The target was a SAM-dependent methyltransferase from Pseudomonas. Its site combined helices with an acidic loop, placing negative charges beside hydrophobic side chains.

Target sequence: MKEEFERALLSKFPEIFEITDDAPDDFLWGIHCGDGWAPLISIMCQQLQLHVETTGGPQIVAKQIKHKMGILRCVFADTDDYSNGVIDTAVGMSFVTCEMCGNKGGLARGSRGWIRVLCDQCRLADPG

Starting antibody Fv: VH: QVQLVQSGAEVKKPGSSVKVSCKASGYTFTKHFLHWVRQAPGQGLEWIGVIRISSGSAAYNQKFKGRATITADKSTSTAYMELSSLRSEDTAVYYCARAATIGGRVVGILDVWGQGTLVTVSS VL: QIQLTQSPSSLSASVGDRVTITCSASSSVYNMYWYQQKPGKAPKAWIYKTSNLESGVPSRFSGSGSGTDYTLTISSLQPEDFATYYCQQDFRARLTFGGGTKVEIK

Predicted complex (target, then binder):
Amino acid sequence: MKEEFERALLSKFPEIFEITDDAPDDFLWGIHCGDGWAPLISIMCQQLQLHVETTGGPQIVAKQIKHKMGILRCVFADTDDYSNGVIDTAVGMSFVTCEMCGNKGGLARGSRGWIRVLCDQCRLADPG
Amino acid sequence: QVQLVQSGAEVKKPGSSVKVSCKASGYTFTKHFLHWVRQAPGQGLEWIGVIRISSGSAAYNQKFKGRATITADKSTSTAYMELSSLRSEDTAVYYCARAATIGGRVVGILDVWGQGTLVTVSS
Amino acid sequence: QIQLTQSPSSLSASVGDRVTITCSASSSVYNMYWYQQKPGKAPKAWIYKTSNLESGVPSRFSGSGSGTDYTLTISSLQPEDFATYYCQQDFRARLTFGGGTKVEIK
């Protein structure tokens, strides 16, 4: 993800994106997915933070947010059944959201065997 | 008492490399991030990079990527910063500094600093 | 990529004066951090997470701000406050420092 989009997320949700000593190395230095998923990640984080504030429960903290095998992979600490439902919904939305641009997308397979969720325009722009 | 003790001053020729050490004591070395920061004479502070001691994973200021290497030896509680292809503008005091940790969370403040190591690059 | 611009670069003030130092970021940040440095010494952590004073920092110091604009204020300058002050931002453990503000006795 471009630094400007990561910075926007972290500025809006500083408690969710606090660095912990057990965060995986690959998440520590960045959010490894395309910019098209930034809005759905933002909405997910908004609902998670609202849940923390309304329940007074433990602060939910992101441990991993990345593209993995065509899907959005999210891991958070201090979740409950409600917040896991929010996370699962965001992951479900990523199956129909172009990872590159954020428009409606679907699973695409490249000639080199990669799997991504792309709209038709971004699929044609990325030969493979 | 928590402290960071750095290696002594060095005089280097242009094109050579320097490796500065930083020995930690008085705290759990592997539970903190360690940063390197330099200050040219009469100038401000410049961030070089950071290492997560527990994993050895590091990140760098883009200006120094390809020239700077940050490492750590957990068995001796010692971190290292190596800067290659030295130029006269690399003349500076080099600091190691520990990031604060509160409740298992890394805070973005450098709460303990080494005494600094003067590196002079001259022909 | 983010740049921090401190203003002023230097100032002269008398004991008892109110001093304000500003730090402007090239894009929005969520917290600002401040250091005090005296000549020949390493910087000292001074203010963390915008407004929290480090242990031992006198209550005449305060920090505030949000977004792109942050300040460090000394309500009544004391002789021991003559130093250079640096702001710093943190983005996932990657740091940027401001250029510094030197506070000198008038």

Numbering runs sequentially along each chain. Binder residues are labelled heavy or light, and all others belong to the target. Each candidate was compared with the reference, the best design up to that point. All structures and binding effects came from computation, not measurement.

## Candidate 1

Against the starting design, heavy F33W with heavy G104Y lowered predicted affinity. Heavy F33 had rested against I19 and L28, while heavy G104 made a backbone hydrogen bond with D21. The candidate could not be placed reliably, so crowding by the larger rings was only a possible explanation.

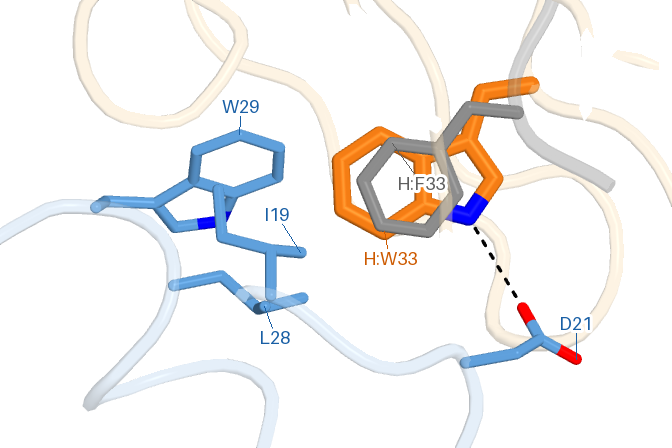
Heavy F33W near target I19 and L28, with the old side chain gray, the new one orange and target residues blue. Here and below, any dashes link polar atoms that lie close in one sampled model; a bond that most other predictions lack is treated as absent in the text.

## Candidate 2

Taken together, heavy R52M and light R94I were predicted to disfavor binding strongly. Heavy R52 had formed a salt bridge with D25 and hydrogen bonds to the D21 and A23 backbone, and light R94 had bonded to the W29 backbone. No dependable pose emerged, plausibly because neither hydrophobic replacement could donate those bonds.

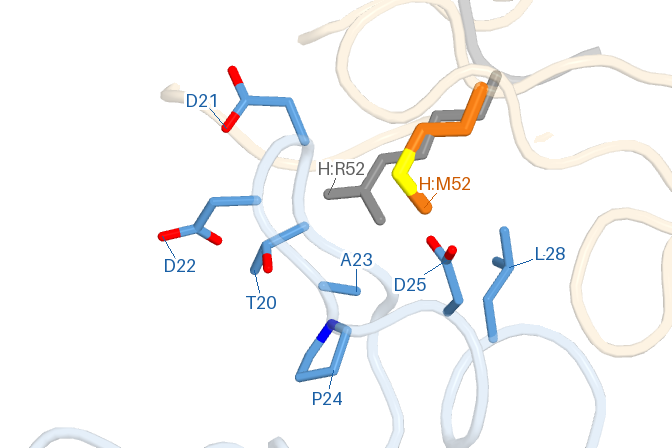
Heavy R52M beside target D21, A23 and D25.

## Candidate 3

With heavy S57T and light Y30F, modelled binding went down. The threonine kept serine's hydrogen bond to W29 and added one to D25, while the phenylalanine extended its packing from P14 to L10 and S11. Losses elsewhere may have outweighed these gains: heavy F33 left I19, light Q89 lost its bond to R7, and light R92 stopped packing against F27.

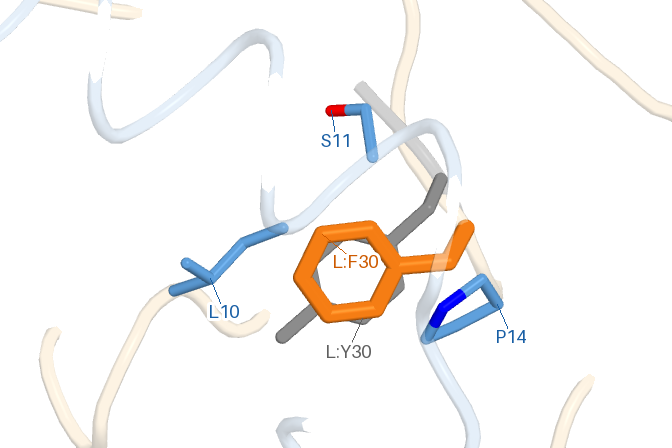
Light Y30F beside target L10, S11 and P14.

## Candidate 4

When heavy S57A and light R92G were introduced, predicted binding weakened. Alanine lacked the hydroxyl that had bonded to W29. Glycine removed an arginine that had lain against L10 and F27 and bonded to the F27 and L28 backbone. These losses probably mattered, although the new pose was uncertain.

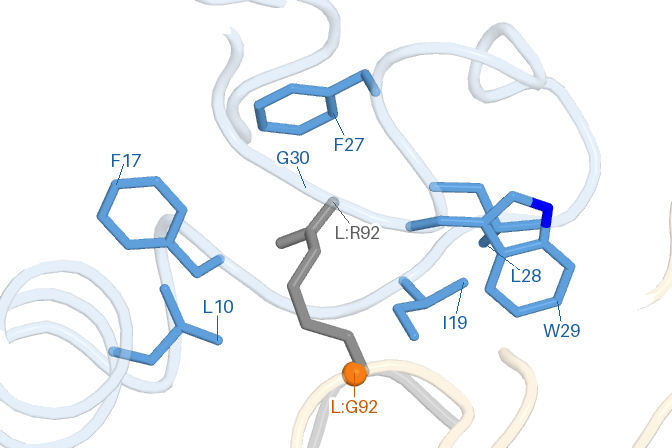
Light R92G, overlaid on the earlier pose, near target L10, F27 and L28.

## Candidate 5

Relative to the reference, heavy S57T with light F91L left computed affinity about level. Heavy S57 had contacted D25 and W29, and light F91 had covered E3, E6, R7 and L10. The binder shifted, and neither replacement held a steady contact. The contacts did not explain the tie, and the starting design remained the reference.

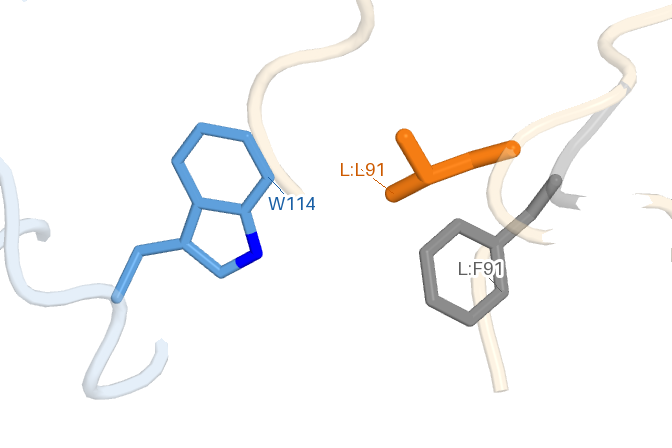
Light F91L with target W114, the old binder overlaid on the new pose.

## Candidate 6

As a pair, light N31Y and light A93L appeared to favor binding in the model. Light A93 had only grazed I19 and W29, whereas leucine packed against I19. Light position 31 had no stable contact before or after. A better hydrophobic fit was plausible, but the pose moved, several earlier contacts loosened, and neither swap was tested alone. Both were carried into the new reference.

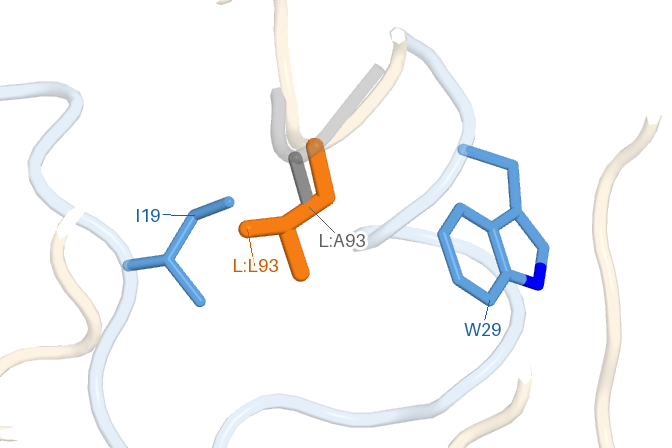
Light A93L beside target I19 and W29.

## Candidate 7

With heavy F33Y and light R94L, predicted binding fell sharply. Neither original residue had a firm contact in the new reference. As the pose changed again, the tyrosine met I19 and L28, the leucine met W29, and further contacts formed elsewhere. This added packing did not account for the decline.

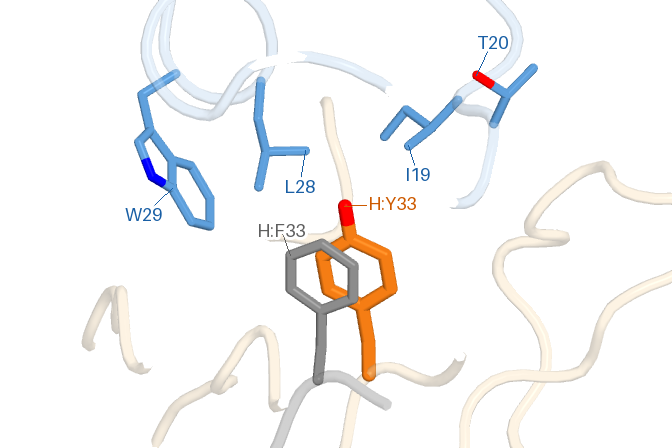
Heavy F33Y near target I19 and L28.

## Candidate 8

Once heavy V106W and light L93R were introduced, modelled binding weakened. The valine had lacked a steady contact, and in a shifted pose the tryptophan only brushed E18 and I19. The arginine kept leucine's packing against I19 and bonded to its backbone. Placing a charge beside this hydrophobic residue may have cost more than the new contacts returned.

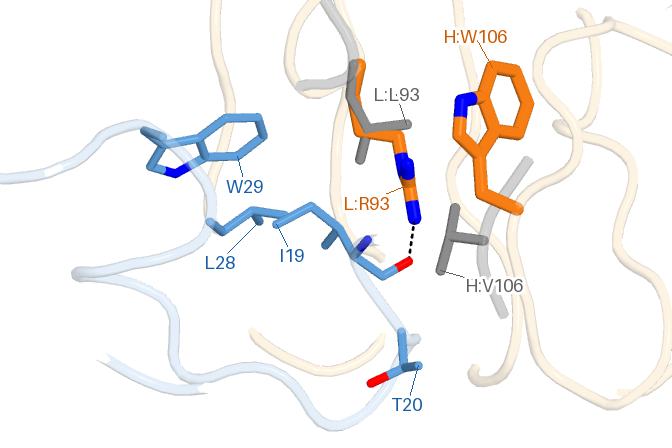
Light L93R and heavy V106W near target I19, T20, L28 and W29.

## Candidate 9

Compared with the reference, heavy S57H with heavy R105Y greatly lowered predicted affinity. The serine had held no stable contact, and the arginine had only skimmed E15. Losing positive charge near an acidic surface may have hurt, but without a reliable pose the cause stayed unclear.

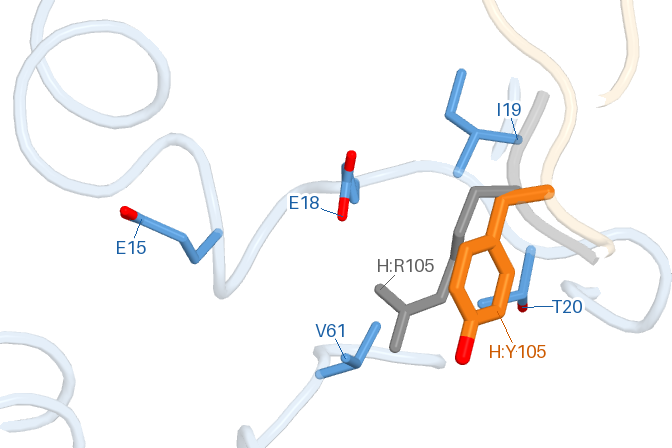
Heavy R105Y, overlaid on the earlier pose, near target E15 and E18.

## Candidate 10

Together, heavy F33N and light Y30F were computed to disfavor binding heavily. Heavy F33 had no consistent partner in the reference, while light Y30 lay against S11. The swaps removed a ring and a hydroxyl, respectively. The candidate's placement was uncertain, and the old contacts did not explain so large a drop.

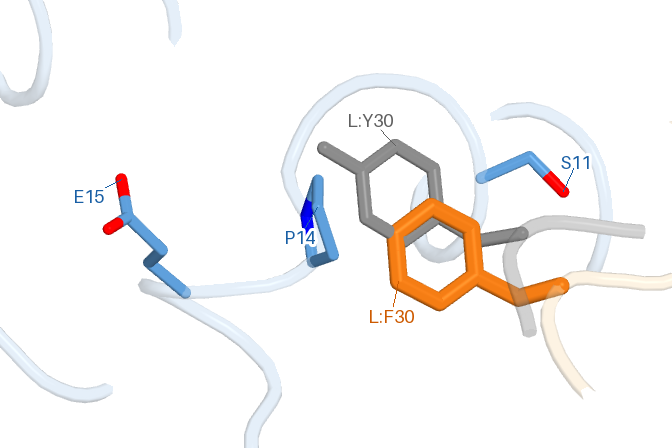
Light Y30F beside target S11, P14 and E15.

## Candidate 11

With heavy V107I and light Y30G, predicted binding went up. The isoleucine grazed E18, where valine had made no steady contact, and the glycine traded tyrosine's packing against S11 for faint contact with S11 and P14. The binder resettled: light Y31 met P14, while heavy R105 packed against V61 and formed a salt bridge with D78. Removing the ring may have allowed that movement, though the swaps were not separated. This candidate became the reference.

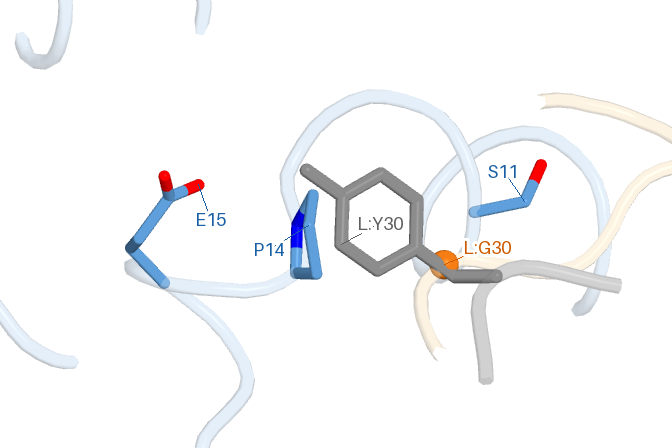
Light Y30G beside target S11, P14 and E15.

## Candidate 12

When heavy A58T and heavy T101L were introduced, computed binding stayed about the same. Heavy position 58 still only brushed W29, and the leucine just reached D21 from a previously unengaged position. Small gains and losses elsewhere may have cancelled, as light Y31 bonded to E18 while heavy R105 stopped packing against it. Neither swap was kept.

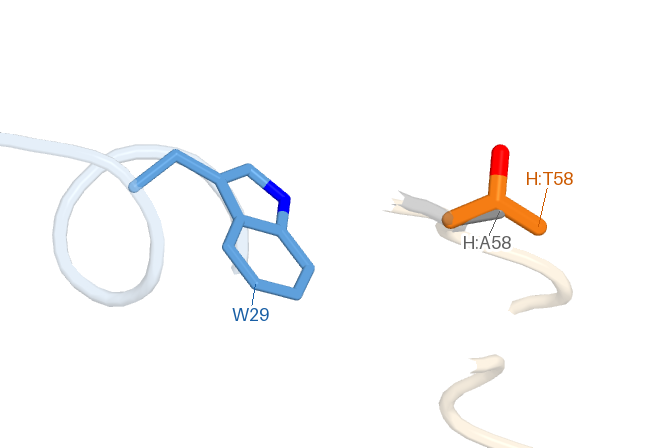
Heavy A58T beside target W29.

## Candidate 13

Against the reference, heavy T101L with light D90S kept predicted affinity near baseline. The leucine again grazed D21, and light position 90 had no firm contact with either side chain, suggesting that both positions were peripheral. Light R92 exchanged packing against F27 for contacts with E6, W29 and G30. The reference was unchanged.

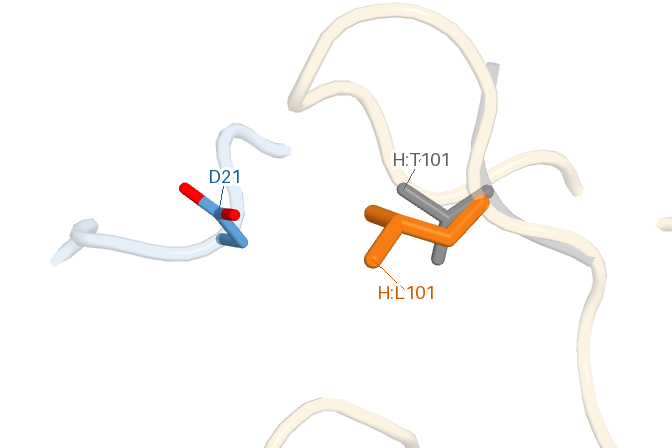
Heavy T101L beside target D21.

## Candidate 14

In combination, heavy R52T and light R94T were predicted to disfavor binding severely. Heavy R52 had gripped D21, A23, D25 and L28, and light R94 had held W29. Threonine, short and uncharged, was unlikely to span those distances. As in candidate 2, replacing both arginines left no trustworthy pose, and their separate contributions stayed unknown.

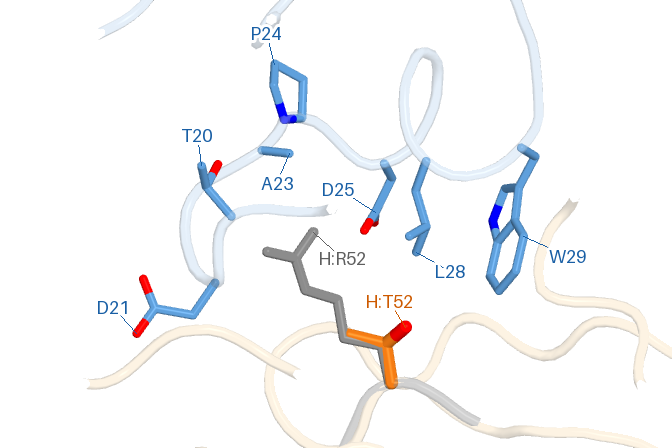
Heavy R52T, overlaid on the earlier pose, near target D21, A23 and D25.

## Candidate 15

With heavy R105I and light G30L, modelled binding dropped steeply. Heavy R105 had formed salt bridges with E18 and D78 and lain against T20 and V61, while light G30 sat close to S11 and P14. Neither replacement held a contact in the altered pose, and light Y31 and light K49 lost their holds on P14 and E18. Lost charge pairing and renewed bulk could both have contributed.

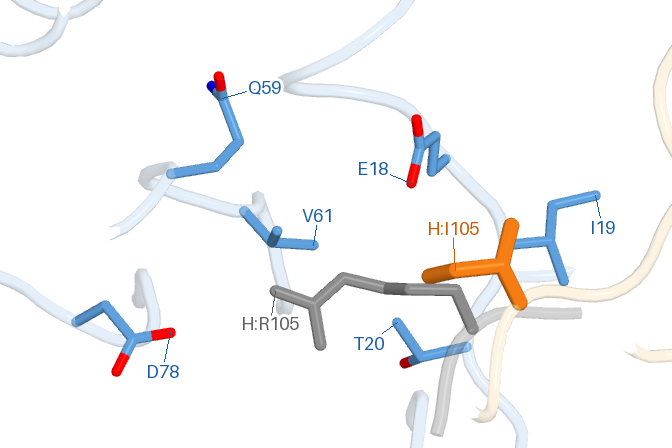
Heavy R105I near target E18, T20, V61 and D78.

## Candidate 16

After light K49R and light R92L were introduced, predicted binding weakened greatly. Light position 49 kept its salt bridge with E18. The leucine packed against L10, I19 and L28 but could not make arginine's hydrogen bonds to the F27 and L28 backbone, and heavy R105 lost its bridge to D78. Hydrophobic contact apparently did not replace those polar links.

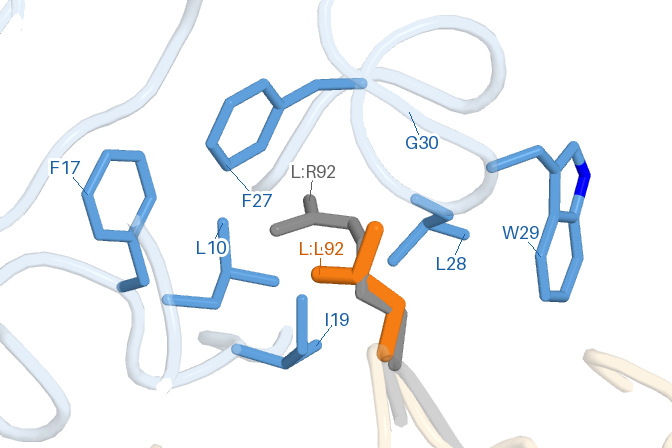
Light R92L near target L10, I19, F27 and L28.

## The final design

The best design was candidate 11, carrying heavy V107I, light Y30G, light N31Y and light A93L. It was predicted to bind far better than the start, with moderate confidence in the modelled interface.

Final sequence: VH: QVQLVQSGAEVKKPGSSVKVSCKASGYTFTKHFLHWVRQAPGQGLEWIGVIRISSGSAAYNQKFKGRATITADKSTSTAYMELSSLRSEDTAVYYCARAATIGGRVIGILDVWGQGTLVTVSS VL: QIQLTQSPSSLSASVGDRVTITCSASSSVGYMYWYQQKPGKAPKAWIYKTSNLESGVPSRFSGSGSGTDYTLTISSLQPEDFATYYCQQDFRLRLTFGGGTKVEIK

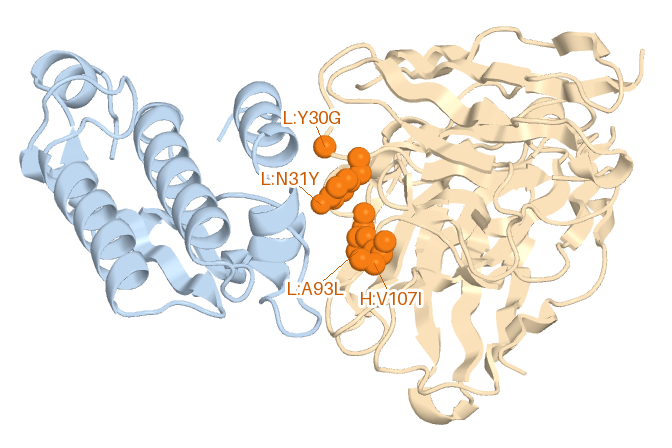
The final complex, with the target pale blue, the binder pale orange and side chains that differ from the start as orange spheres.

The predictions favored long, positively charged side chains facing this target's acids and exposed backbone: heavy R52 at D21, A23 and D25, heavy R105 at E18 and D78, light K49 at E18, and light R92 and light R94 along F27 to W29. Heavy G104 and heavy V106 paired with the loop's backbone, while the small hydroxyl side chains of heavy S55 and heavy S57 bonded to D25 and W29.

Around those links, the favored design placed hydrophobic groups: light L93 against I19, heavy F33 against L28, light Y31 against P14 and light F91 along the helix from E3 to L10. Glycine left room at light position 30.

Because the swaps came in pairs, advice on single positions remained an inference. The predictions argued against trading the interface arginines for neutral residues, replacing heavy F33, enlarging heavy G104 or heavy V106, restoring bulk at light position 30, or putting a charge at light position 93. Extra contacts alone were a poor guide to predicted affinity.